# Design review: a minibinder for a pentapeptide repeat protein

The target was a pentapeptide repeat-containing protein from a Bdellovibrionales bacterium. Its site, built from loops and a few strand residues, placed a nonpolar patch beside a largely acidic surface.

Target sequence: MKKKSHGNLVFLEDHYSRNDFEDPSDYELYNNYEDIDDFNLYDDDYIVQELDLTGVNLHGANLVKADLSHSNIVAAEMRFSELEGANISCSHVNMSDLYGSNLKNSNLEFIEIRNSDLSYCNLHGANLEGALIVNSDFSCTDLRGANLYKVDATETKFQNAVFDEYSKLPFNKKKAEELGMIFINNDNMDNVS

Starting binder, 63 residues: MLVKVKNKEEGEEIIKELKKTWTRVSGRMIEKAKEEDEDADEEELKEKYQKVWDELVEEVRSQ

The two are predicted to dock like this:
Amino acid sequence: MKKKSHGNLVFLEDHYSRNDFEDPSDYELYNNYEDIDDFNLYDDDYIVQELDLTGVNLHGANLVKADLSHSNIVAAEMRFSELEGANISCSHVNMSDLYGSNLKNSNLEFIEIRNSDLSYCNLHGANLEGALIVNSDFSCTDLRGANLYKVDATETKFQNAVFDEYSKLPFNKKKAEELGMIFINNDNMDNVS
Amino acid sequence: MLVKVKNKEEGEEIIKELKKTWTRVSGRMIEKAKEEDEDADEEELKEKYQKVWDELVEEVRSQ
């Protein structure tokens, strides 16, 4: 049963198809963009709009450098999304599946993440300063170079997450290793691409 | 308030749609937990995720 892909209907329904498995444009995301564009496209001070990504399927979506700041991401399916350099600061992520997503160098400042799966995410160089993380899974993440300064993490798994001397953790190295995190030593000036 | 609704009818429609997604998401998280830890207590995990769901429903219906 667990080897079946039914738990991942989005995979089998393929993300290139506009089936009933929620292309982001099918529900709130599409409507929100049209509504917002109609009202105040050019007023940045007011347009800090809450994007409603509730229930959206963004499986495998290309969101490189997208602006998802101040967004509500609730019960979203975002496995294997490409979010490198995306801005998700000040957003709420709750009950969502981001398994295996690429968040390298993303801005997650003051993000609130609850009840969500971020395991196997690439968070290399991501900025999570001031994030609140509750009851979530960060196991097997790449946190090398990530900034977790002032992160409040409660009931959150970090097993097999990797970090290095450039990571700014909200706890010391001893606590990190007690949580099952793995220190990666970059003692040489090798070319890390 | 994570999920804002204009009225009860909108609230119930959102609850119905989110239930489908949360069932899939939480189901995958439970299966992953069982694969990673053979001592994982499936019933305890189900109760935990049911509580998360109940809290969302309460938030929506209290508006």

The binder met this site with its N-terminal loop and two helices. Its nonpolar side chains covered target Val74, Ala75 and Met95, while basic residues on its first helix paired with target Glu77, Asp97 and Asp137. All structures and outcomes here were computed predictions, unverified by experiment. Each design was made from the baseline, the best binder up to that point.

## 1. Threonine 21 to glutamine, arginine 28 to glutamate

Binder Thr21 rested against target Ala75 and Glu77, and Arg28 formed a salt bridge with target Asp97, close to Arg79. With both edits, predicted binding was far down against the baseline. No reliable pose emerged. Glutamate may have repelled Asp97, though the edits were not tested separately.

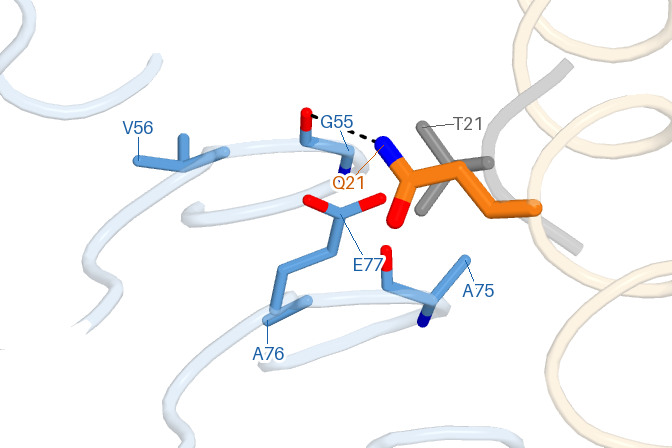
Threonine 21 to glutamine, with the old side chain gray, the new one orange, and target residues including Ala75 and Glu77 blue. These views use one predicted model apiece and draw its polar contacts as dashes; the text goes by what most predictions agree on, which may be fewer bonds.

## 2. Leucine 2 to methionine, threonine 21 to valine, lysine 48 to leucine

Binder Leu2 touched target His92 and made a backbone hydrogen bond to Asn72. Thr21 met target Ala75 and Glu77, and Lys48 hydrogen-bonded to target Asn135. The edits rendered the modelled binder less sticky. Its placement became uncertain, perhaps because two polar side chains facing polar partners had become nonpolar.

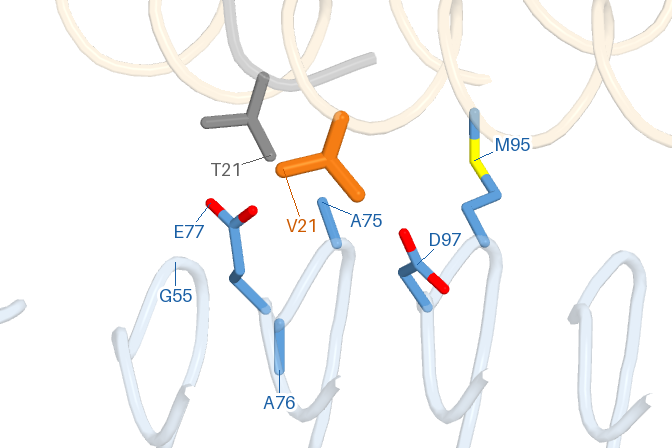
Threonine 21 to valine, with target Ala75, Glu77 and Met95.

## 3. Tryptophan 22 to tyrosine, arginine 28 to tyrosine

Binder Trp22 lay on target Met95, while Arg28 paired with target Asp97. Given the two tyrosines, the design was expected to fall far short of the baseline in binding. It could not be placed with confidence. A smaller ring over Met95 or the missing positive charge could each have contributed.

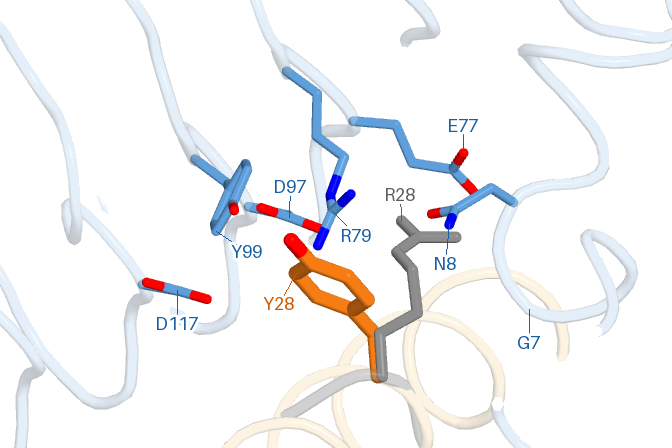
Arginine 28 to tyrosine, laid onto the earlier pose beside target Arg79, Asp97 and Tyr99.

## 4. Leucine 2 to aspartate, leucine 18 to alanine, tryptophan 53 to proline

Binder Leu2 contacted target Asn72 and His92, Leu18 covered target Thr54 and Ala75, and Trp53 leaned on target Met95. Predicted binding was severely impaired, with no dependable pose. The edits removed much nonpolar surface, and proline, which lacks a backbone amide hydrogen, may also have disrupted the second helix.

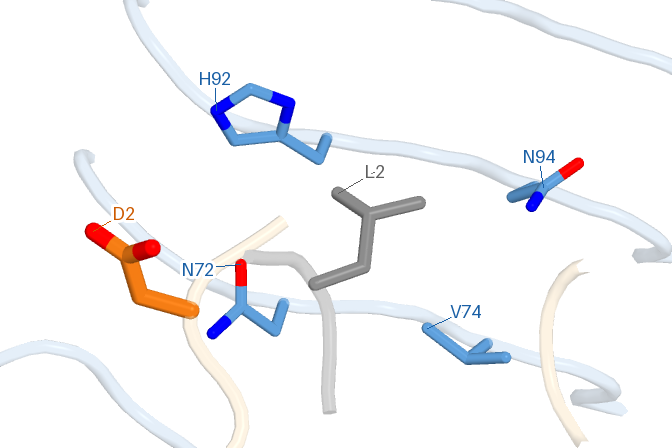
Leucine 2 to aspartate, laid onto the earlier pose near target Asn72 and His92.

## 5. Leucine 56 to methionine

Binder Leu56, on the second helix, touched target Met95. With this edit, computed binding was about flat, and the baseline stayed. Met56 kept the same contact, suggesting that either similarly sized nonpolar side chain could serve here.

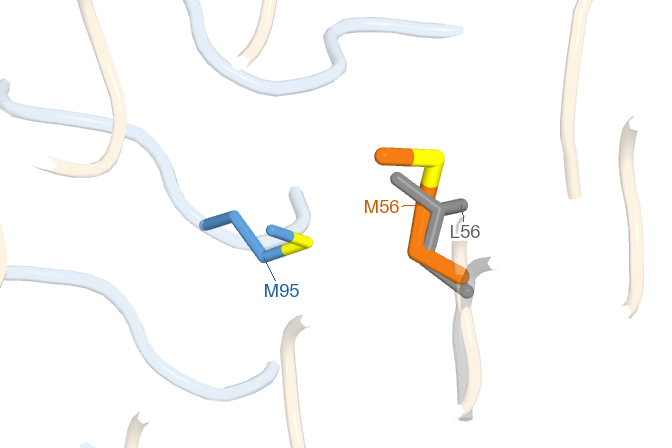
Leucine 56 to methionine, beside target Met95.

## 6. Arginine 24 to tyrosine

Binder Arg24, on the first helix, formed a salt bridge with target Glu77. Tyrosine made the binder less sticky in the prediction, and its pose was unresolved. Since this edit came alone, it pointed to a need for arginine's charge pairing, which a neutral ring could not supply.

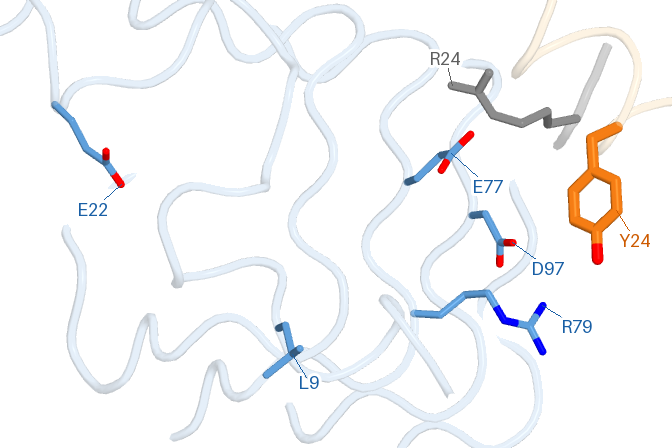
Arginine 24 to tyrosine, with target Glu77, Arg79 and Asp97.

## 7. Leucine 2 to valine, glutamate 31 to lysine

Binder Leu2 met target Asn72 and His92, whereas Glu31 had no lasting partner on the target. The design was expected to roughly equal the baseline in binding, and was not kept. Val2 lost the His92 contact but held the backbone hydrogen bond to Asn72, so the main chain probably mattered more here than the side chain.

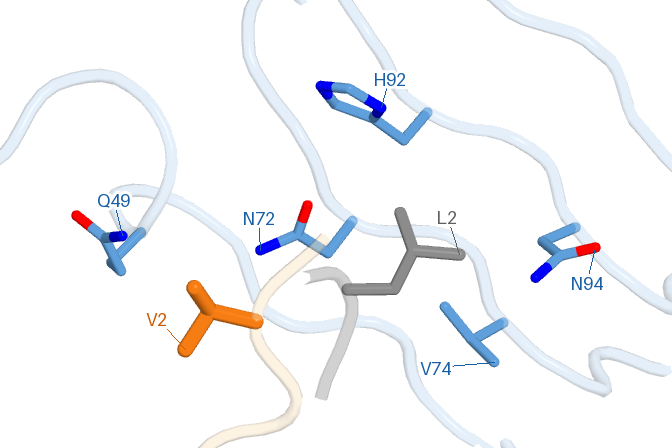
Leucine 2 to valine, near target Asn72, Val74 and His92.

## 8. Lysine 32 to arginine

Binder Lys32, late in the first helix, hydrogen-bonded to target Ser119 and formed a salt bridge with Asp137. Predicted binding was greatly improved, and this design became the baseline.

Arg32 kept both interactions and also lay against Asp137. Its broad, flat guanidinium group offered more hydrogen-bond donors, which probably suited the neighbouring hydroxyl and carboxylate. Elsewhere, binder Arg24 gained contact with target Arg79 and a salt bridge to Asp97, and binder Lys48 paired with target Glu155. Binder Thr21 and Met29 lost their respective contacts with target Glu77 and Asp117.

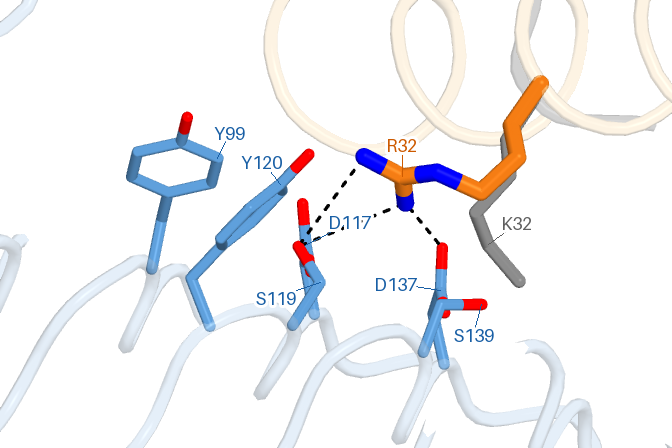
Lysine 32 to arginine, with the old binder laid onto the new pose near target Ser119 and Asp137.

## 9. Leucine 18 to glutamine

Binder Leu18, on the first helix, covered target Thr54 and Ala75. With glutamine there, modelled binding was far down against the baseline. Gln18 touched the same residues, and binder Leu56 gained target Val74, so the contacts alone did not explain the drop. Burying a polar amide against methyl groups was the likely cost.

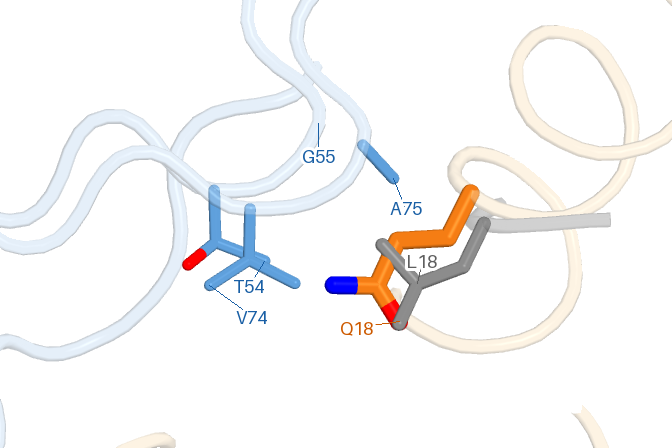
Leucine 18 to glutamine, with target Thr54, Val74 and Ala75.

## 10. Glutamate 10 to tyrosine, arginine 28 to phenylalanine, glutamate 36 to arginine

Binder Glu10 made no regular target contact. In this baseline, Arg28 bridged target Asp97 and Asp117 and lay on Tyr99, while the binder's loop residue Glu36 paired with target Lys157 and touched Gln159. The edits rendered the binder far less sticky in the model.

The pose shifted, with Tyr10 still unengaged and Phe28 resting on target Arg79. Arg36 reached target Ser119, Asp137 and Ser139, but its new salt bridge apparently did not repay those lost.

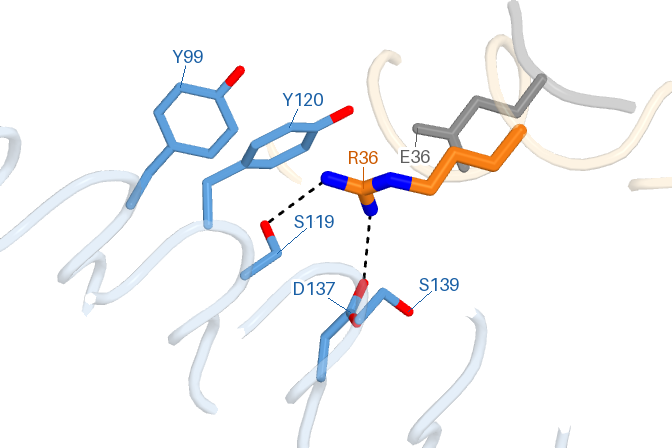
Glutamate 36 to arginine, with the old binder laid onto the new pose near target Ser119, Asp137 and Ser139.

## 11. Leucine 2 to lysine, arginine 28 to glutamate, alanine 33 to arginine

Binder Leu2 contacted target Asn72, Arg28 paired with target Asp97 and Asp117, and Ala33 grazed target Lys157. The design was expected to bind far more weakly than the baseline.

Lys2 retained the backbone hydrogen bond. Glu28 paired with target Arg79 but sat near both aspartates, and Arg33 pressed against the positive Lys157. These repulsions plausibly outweighed the new pairing.

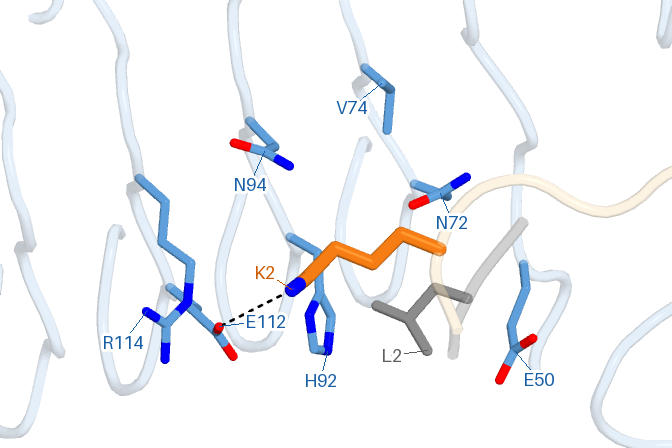
Leucine 2 to lysine, near target Asn72, His92 and Asn94.

## 12. Glutamate 17 to lysine

Binder Glu17, on the first helix, had no persistent target contact. Predicted binding was essentially preserved, and the edit was not carried forward. In a shifted pose, Lys17 touched target Gly55, binder Arg24 paired with target Asp20, and binder Val25 met target Ser116. These added contacts brought no evident benefit.

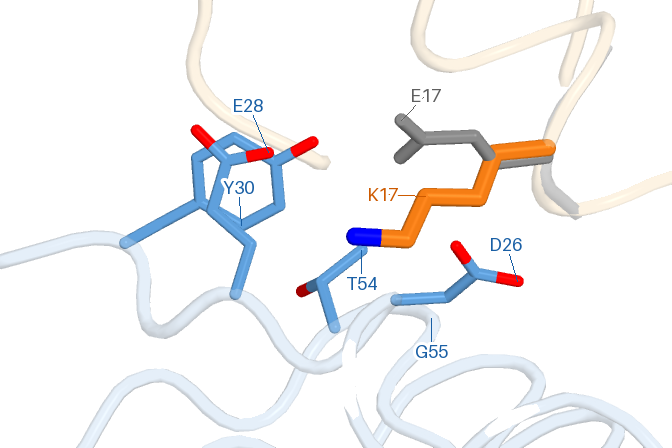
Glutamate 17 to lysine, with the old binder laid onto the new pose near target Thr54 and Gly55.

## 13. Threonine 23 to aspartate, lysine 34 to isoleucine

Neither Thr23 nor Lys34, both on the binder's first helix, consistently touched the target. With the pair of edits, computed binding was up, and both joined Arg32 in the baseline. The new residues also stayed off the interface, although binder Met29 regained target Asp117. The contacts explained little, leaving an indirect effect on the helix as one possibility.

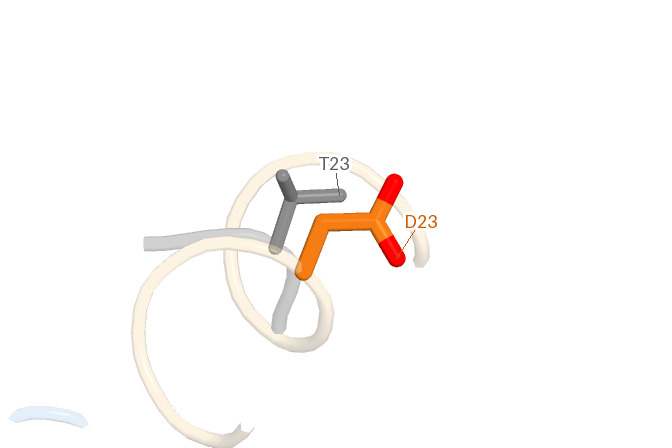
Threonine 23 to aspartate, with no target residue close enough to draw.

## 14. Leucine 2 to glycine, tryptophan 22 to leucine, arginine 24 to methionine

Binder Leu2 now only brushed target Thr54 and Asn72. Trp22 covered target Met95 and Asn115, and Arg24 paired with target Glu77 alongside Arg79. The edits left the modelled binder far less sticky, without a trustworthy pose. Losing both a large ring and a salt bridge was a likely cause, consistent with designs 3 and 6.

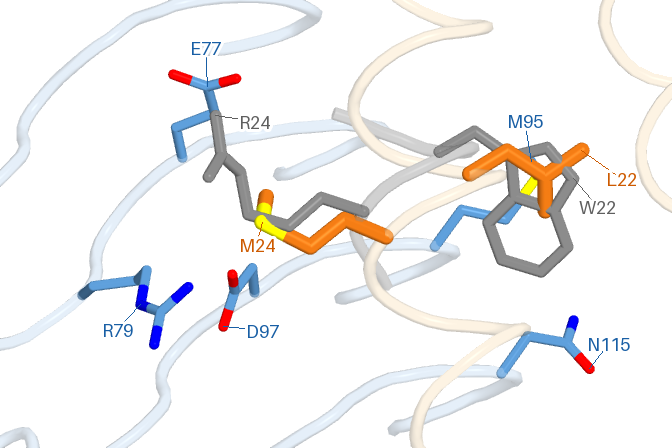
Arginine 24 to methionine and tryptophan 22 to leucine, with target Glu77, Met95 and Asn115.

## 15. Methionine 29 to histidine, valine 52 to glutamine

Binder Met29 lay against target Asp117 and Asp137, and Val52 against target Met95 and Asn115. Given these edits, the design was expected to fall far below the baseline in binding. No clear binding position was found. Glutamine may have been too polar for Met95, or histidine too rigid for the space methionine filled.

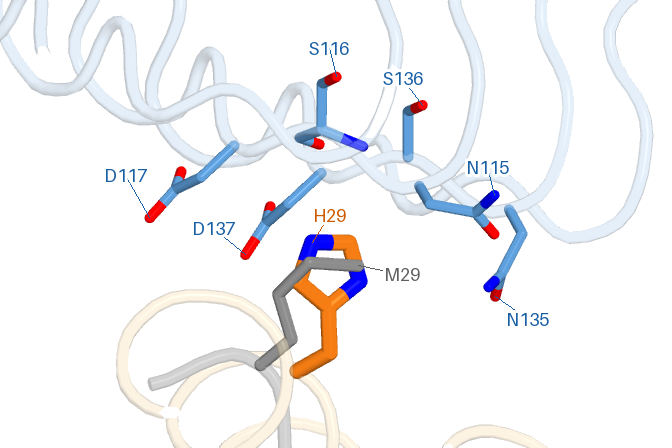
Methionine 29 to histidine, with target Ser116, Asp117 and Asp137.

## 16. Leucine 2 to asparagine, isoleucine 14 to leucine, valine 25 to alanine

Binder Leu2 skimmed target Thr54 and Asn72, Ile14 had no stable target contact, and Val25 sat against target Asp97. Predicted binding was improved, and all three edits were kept.

The pose shifted, and binder Met1 and Asn2 both made backbone hydrogen bonds to Asn72. Ala25 still touched Asp97, and binder Met29 gained target Ser116. The smaller alanine may have let the helix settle differently, but no edit was isolated.

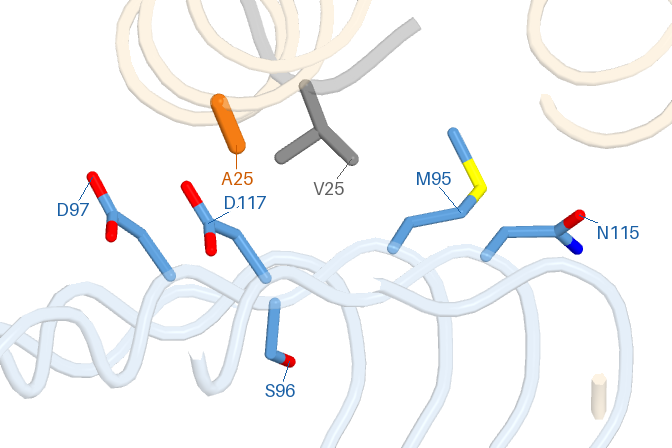
Valine 25 to alanine, with target Met95, Ser96 and Asp97.

## The final design and what the target favored

Design 16 was the best overall, with a confidently modelled interface and predicted binding far above the start. It carried Asn2, Leu14, Asp23, Ala25, Arg32 and Ile34.

Final sequence: MNVKVKNKEEGEELIKELKKTWDRASGRMIERAIEEDEDADEEELKEKYQKVWDELVEEVRSQ

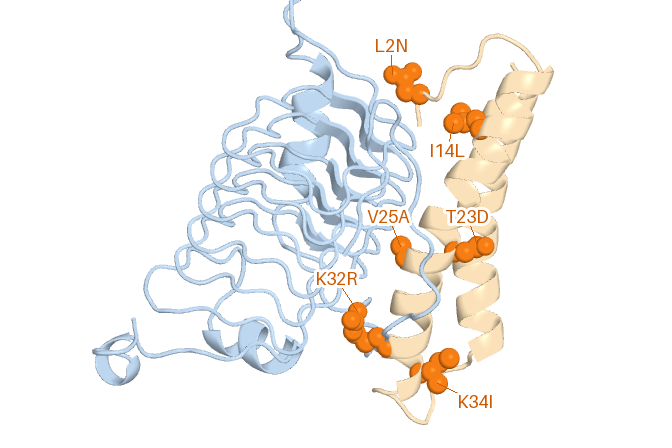
The final complex, with the target pale blue, the binder pale orange and side chains that differ from the start as orange spheres.

The predictions favored arginines along the binder's first helix: Arg24 facing target Glu77, Arg28 facing target Asp97 and Asp117, and Arg32 facing target Ser119 and Asp137. Arg32 was the only gain traced to a single edit.

They also favored nonpolar cover, with binder Leu18 over target Thr54 and Ala75, and binder Trp22, Val52, Trp53 and either leucine or methionine at 56 around target Met95. Binder Met29 and Lys48 extended the interface, while the N-terminal loop held target Asn72 through backbone hydrogen bonding and accepted several side chains at position 2.

The clearest changes to avoid were a polar residue at binder position 18 and loss of arginine at 24. Every design replacing binder Thr21, Trp22, Arg28, Met29, Lys48, Val52 or Trp53 was also predicted to bind more weakly, though those edits always came with others.